Side-chain swaps in a nanobody against a bacterial XRE family transcriptional regulator

The target was an XRE family transcriptional regulator from bacteria, possibly a single domain of it: MSVTVNNRFAVLLAEKRVKERRNISLQEVAKGTGISRQSLYAWENNDVHRFDDVIINALCQYFGIKPGELFEYIEDETPPPAKKKK

The starting nanobody, numbered sequentially along its chain, was: QVQLQESGGGLVQAGGSLRLSCAASGSTISNDLVGWYRQAPGKQRELVAVIQLGVTDYADSVKGRFTISRDNAKNTVYLQMDSLRPEDTAVYYCNALPYDSSDEEYWGQGTQVTVSS

All structures and outcomes here were computed by a model, and none was measured.

The first mutant was Q52D+D57L, both in CDR2. Binder Gln52 had only grazed target Ala14, Arg17, Val18 and Asn23, while Asp57 lay against target Val18 and formed a salt bridge with Arg21. Predicted binding was far stronger, and this became the working design. In a shifted pose, Asp52 rested on target Ala14 and Arg17, forming a salt bridge with the arginine, and Leu57 covered Ala14 and Glu15. Target Arg21 left binder Leu47 for Leu97 and Glu105, and binder Tyr99 lost its hydrogen bond to target Glu44. An acid beside Arg17 and a nonpolar side chain on the helix plausibly suited this surface, though neither swap was tested alone.

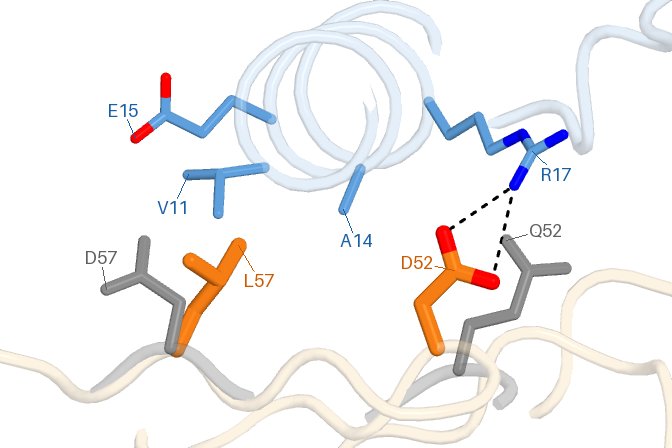
Q52D+D57L near target Val11, Ala14, Glu15 and Arg17, with the old binder laid onto the new pose, old side chains gray, new ones orange and target residues blue. Only one of the repeated predictions is pictured each time, with dashes for its possible hydrogen bonds; some don't hold up in repeat predictions, and the text doesn't count them.

N31D+V50A+E105D touched all three CDRs. Binder Asn31 had hydrogen-bonded to target Asn23 through backbone, Val50 had leaned on Val18, and Glu105 had paired with Arg21. The mutant ranked worse and was dropped. Asp31 and Ala50 kept only faint contact, although Asp105 retained the salt bridge and framework Leu47 and Trp107 reached target Val18 and Arg21, respectively. These mixed changes singled out no cause.

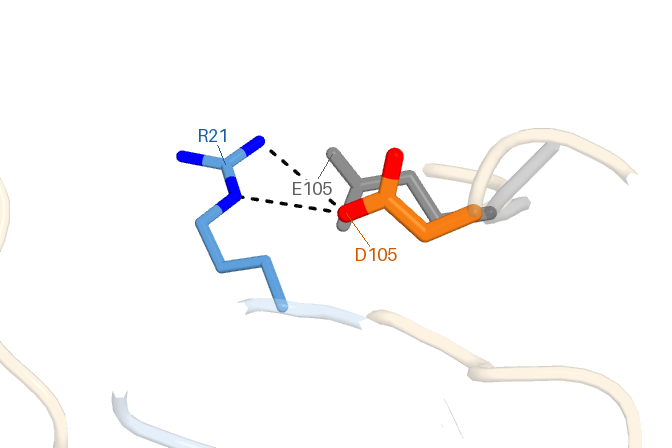
E105D beside target Arg21.

L97G+Y99H altered CDR3, where Leu97 had lain against target Arg21 and Arg22 with a backbone hydrogen bond to Asn23, and Tyr99 had brushed Asn23. Predicted binding was greatly reduced, so the working design stood. The model could not place the mutant reliably. Glycine probably removed useful nonpolar contact with the arginine stems and loosened the loop, but His99 may have contributed.

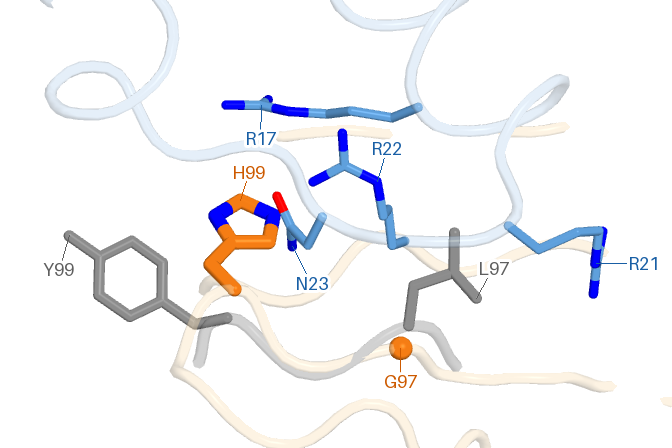
L97G+Y99H laid onto the earlier pose, with target Arg17, Arg21, Arg22 and Asn23.

In P98V+S101K, both original CDR3 residues had been at the fringe of target Asn23. This mutant was predicted to bind more weakly and was not kept. Val98 remained peripheral, Lys101 found no lasting partner, and binder Tyr99 settled against Asn23. The contacts did not explain the decline; losing proline's rigidity or adding positive charge near an arginine-rich site might have mattered.

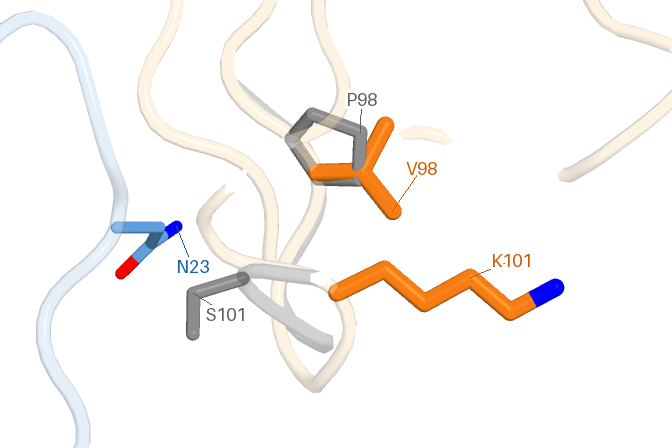
P98V+S101K near target Asn23.

D52L+Y99R replaced the binder aspartate that bridged to target Arg17 and the tyrosine that skimmed Asn23. It ranked far worse and was discarded. No dependable pose emerged. Leucine cannot form a salt bridge, and the added arginine may have been repelled by the target's own.

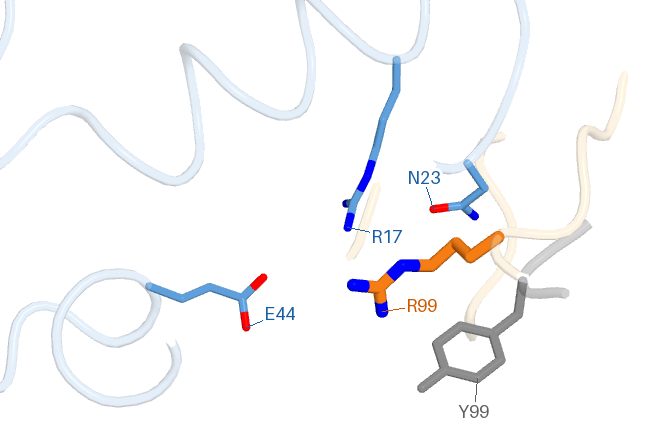
Y99R laid onto the earlier pose, with target Arg17, Asn23 and Glu44.

Next came N31L+N95T. Binder Asn31 had made its backbone hydrogen bond to target Asn23, and Asn95 in CDR3 had hydrogen-bonded to Arg21. Predicted binding was much weaker, and neither swap was carried forward. The placement was uncertain, so lost polar contacts at the target loop were only a possible explanation.

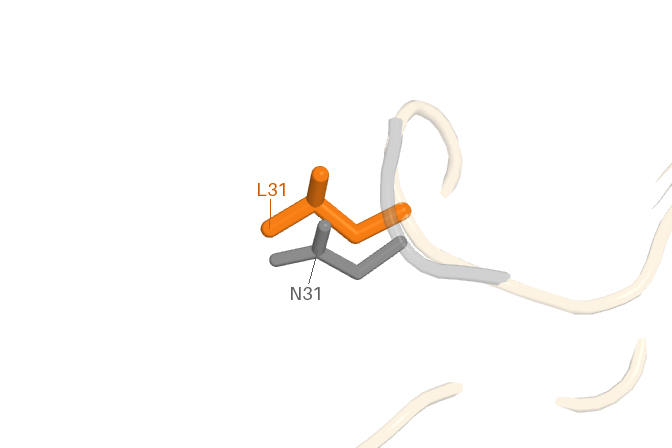
N31L laid onto the earlier pose, with no target residue near enough to draw.

L33N+Y99R exchanged CDR1 Leu33, which had rested on target Arg17 and Val18, along with the binder tyrosine at the edge of Asn23. The mutant was predicted to bind far more weakly and was set aside. It had no trustworthy pose. A polar amide was probably a poor substitute on this nonpolar patch, but Arg99 had also appeared in an earlier loss and could have shared the blame.

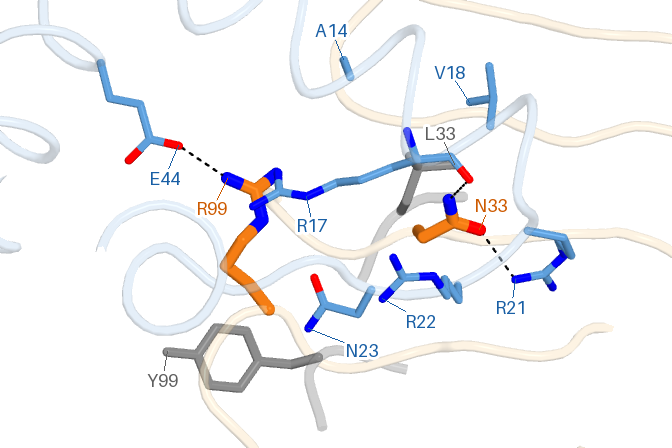
L33N+Y99R with target Ala14, Arg17, Val18, Arg21, Arg22, Asn23 and Glu44.

L53M+L97V changed two binder leucines: Leu53 in CDR2 had just reached target Glu44, and Leu97 had spanned Arg21 to Asn23. The pair ranked far worse, leaving the working design in place. Met53 made no persistent contact. Val97 kept the backbone hydrogen bond and lay against target Arg22 and Asn23, but no longer covered Arg21, suggesting that valine was too short.

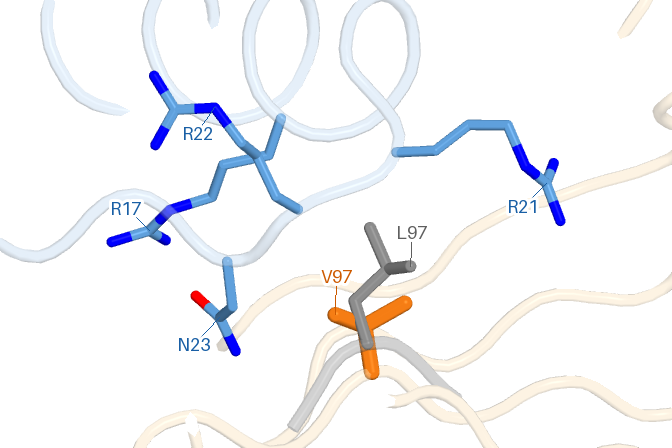
L97V with target Arg17, Arg21, Arg22 and Asn23.

N31S+N95G+Y99H replaced the binder asparagines hydrogen-bonded to target Asn23 and Arg21, respectively, and the tyrosine bordering Asn23. Predicted binding was sharply reduced, and the mutant was dropped. The pose moved, Ser31 and His99 only grazed Asn23, and Gly95 had no stable contact. Losing those hydrogen bonds was a likely cost, though it could not be divided among the swaps.

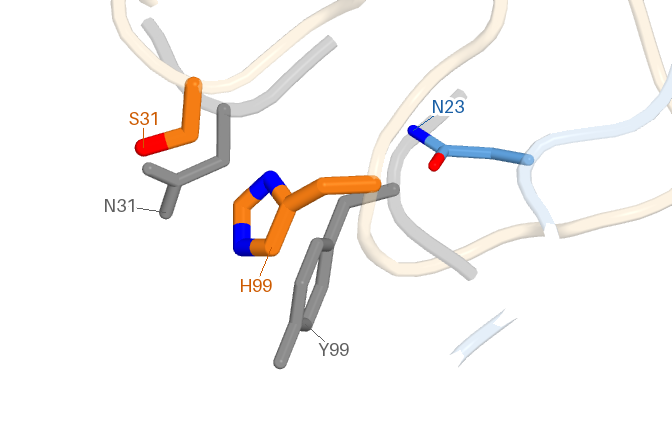
N31S and Y99H near target Asn23.

L53I+P98D involved binder residues that had only lightly touched target Glu44 and Asn23, respectively. It ranked much worse and was not retained. The model gave no reliable arrangement, and the faint original contacts did not account for so large a drop. Altered loop shape was one possibility.

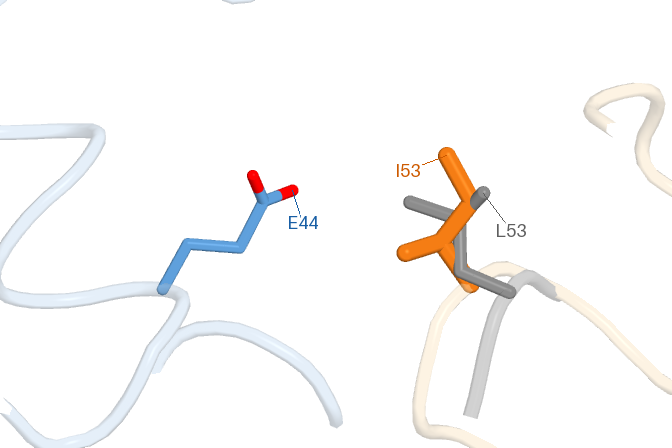
L53I laid onto the earlier pose, near target Glu44.

N31L+V55I changed the CDR1 asparagine bonded through backbone to target Asn23 and the CDR2 valine seated on Ala10 and Val11. Predicted binding was far weaker, so the working design stayed. Again the pose was unresolved. Isoleucine might have crowded the helix, but Leu31 had now accompanied this result twice and was at least as suspect.

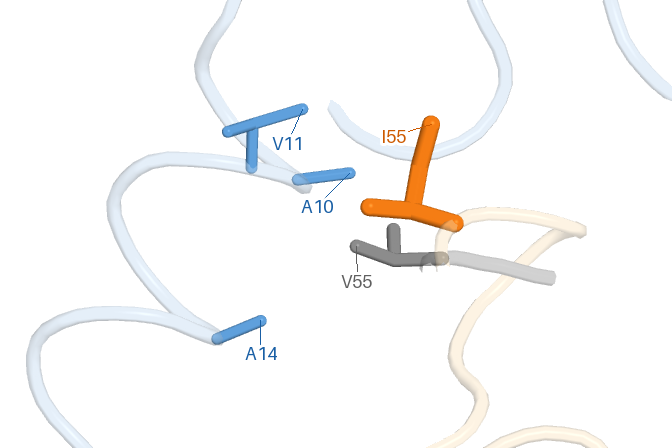
V55I beside target Ala10, Val11 and Ala14.

In D32E+D52V, binder Asp32 had been marginal to target Asn23, whereas Asp52 had contacted Ala14 and paired with Arg17. The mutant ranked worse and was left behind. Glu32 stayed marginal, and Val52 only skimmed target Ala14, Arg17 and Asn23. As with Leu52, the missing salt bridge was the likeliest reason.

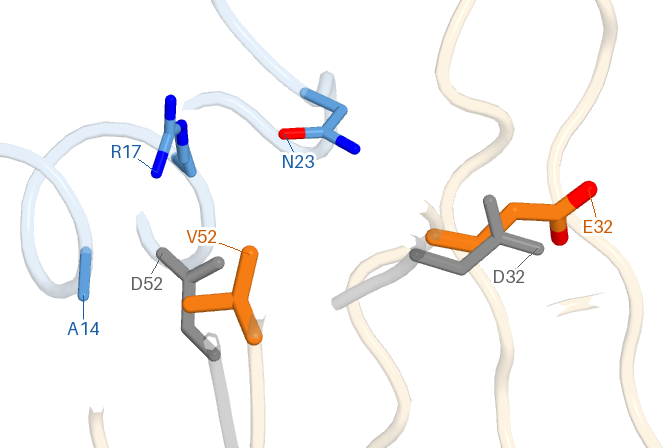
D32E+D52V with target Ala14, Arg17 and Asn23.

N31D+L33V+V50A altered binder Asn31, with its backbone bond to target Asn23, Leu33, which lay on Arg17 and Val18, and Val50, also on Val18. Predicted binding was improved, and this became the working design. Asp31 preserved the backbone bond, Val33 sat against target Arg17 and Asn23, and Ala50 drew back from Val18. Framework Leu47 now met target Val18, and Trp107 met Arg21. Smaller side chains may have let the framework approach, but those contacts had also appeared in N31D+V50A+E105D, which ranked worse. The difference therefore lay in having Val33, keeping Glu105, or both.

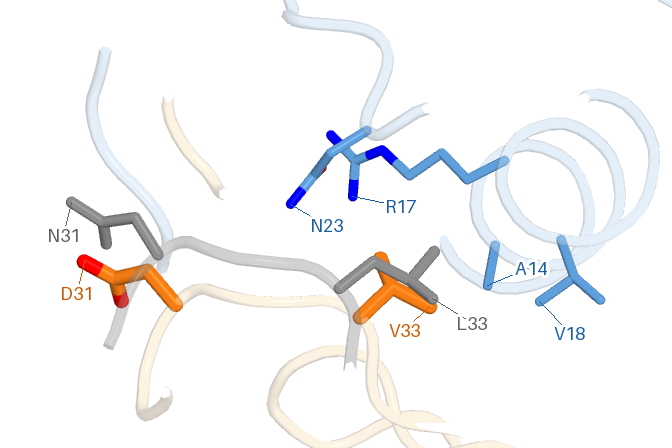
N31D and L33V with target Ala14, Arg17, Val18 and Asn23.

D52Q+L57D restored the starting CDR2 residues at these positions, removing binder Asp52 from target Ala14 and Arg17, and Leu57 from Ala14 and Glu15. The mutant was predicted to bind much more weakly and was rejected. In a shifted pose, Gln52 hydrogen-bonded to target Arg17 and Asn23, and Asp57 lay on Val18. Binder Ala50 and Val55 gained contact with target Val18 and Glu15, respectively, but Leu47 left Val18, Val55 left Ala10, and Glu105 lost its bridge to Arg21. Asp52 and Leu57 together thus appeared to set the favored orientation.

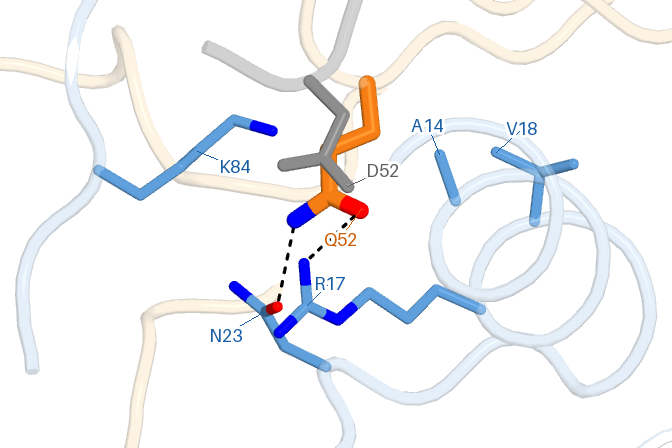
D52Q with target Ala14, Arg17, Val18, Asn23 and Lys84.

D31G+L97I replaced binder Asp31 and Leu97, both linked to target Asn23 by backbone hydrogen bonds, with Leu97 also against Arg21 and Arg22. It ranked worse, and the working design was kept. Gly31 retained its bond. Ile97 contacted all three target residues but lost the hydrogen bond, while binder Val33 left Asn23 and Glu105 pressed closer to Arg21. Isoleucine's branching near the backbone may have fitted less well, or losing the charge of Asp31 may have hurt.

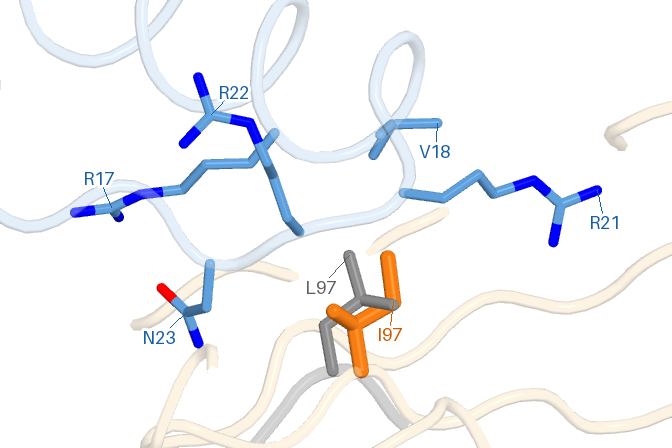
L97I with target Arg17, Val18, Arg21, Arg22 and Asn23.

G54F+E105Y put aromatic rings in place of CDR2 Gly54, which had no regular partner, and CDR3 Glu105, which had bridged to target Arg21. Predicted binding was far weaker, and the swaps were not adopted. Phe54 reached target Glu44, but Tyr105 only brushed Arg21, and binder Asp52 and Val55 both came off Ala14. The new contact apparently did not repay a lost salt bridge and a looser fit on the helix.

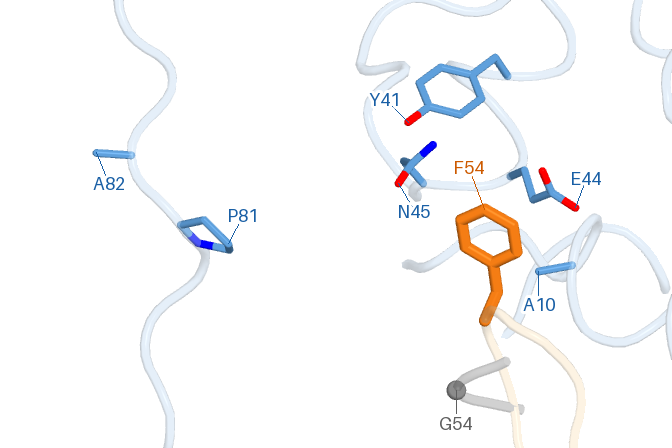
G54F with target Ala10, Tyr41, Glu44, Asn45, Pro81 and Ala82.

The best design overall carried N31D+L33V+V50A+Q52D+D57L and ranked far better than the start, with a confidently predicted interface: QVQLQESGGGLVQAGGSLRLSCAASGSTISDDVVGWYRQAPGKQRELVAAIDLGVTLYADSVKGRFTISRDNAKNTVYLQMDSLRPEDTAVYYCNALPYDSSDEEYWGQGTQVTVSS

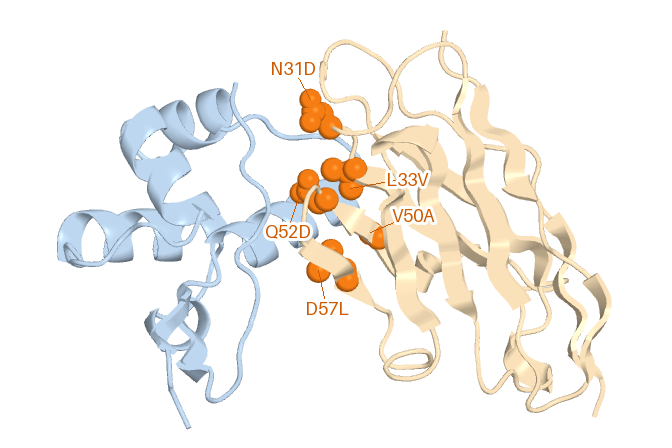
The whole final complex, with the target pale blue, the binder pale orange and side chains that differ from the start as orange spheres.

The predictions favored a binder that covers the target's helical stretch from Ala10 to Val18 with aliphatic side chains and meets its arginines with acids. On the helix, that meant binder Val55 over Ala10, Val11 and Ala14, Leu57 over Ala14 and Glu15, Leu47 on Val18, and Asp52 paired with Arg17. Compact Val33 and Ala50 belonged to the best combination. At the target loop, the predictions favored binder Glu105 and Trp107 at Arg21, Leu97 across Arg21 and Arg22, and backbone hydrogen bonds from positions 31 and 97 to Asn23.

Mutants fared worse when they removed the acid at binder position 52 or 105, replaced Leu97, Asn95 or Pro98, put leucine at 31, asparagine at 33 or phenylalanine at 54, or added positive charge to CDR3. Since every swap came with others, these are patterns to avoid by inference, and actual binding remains untested.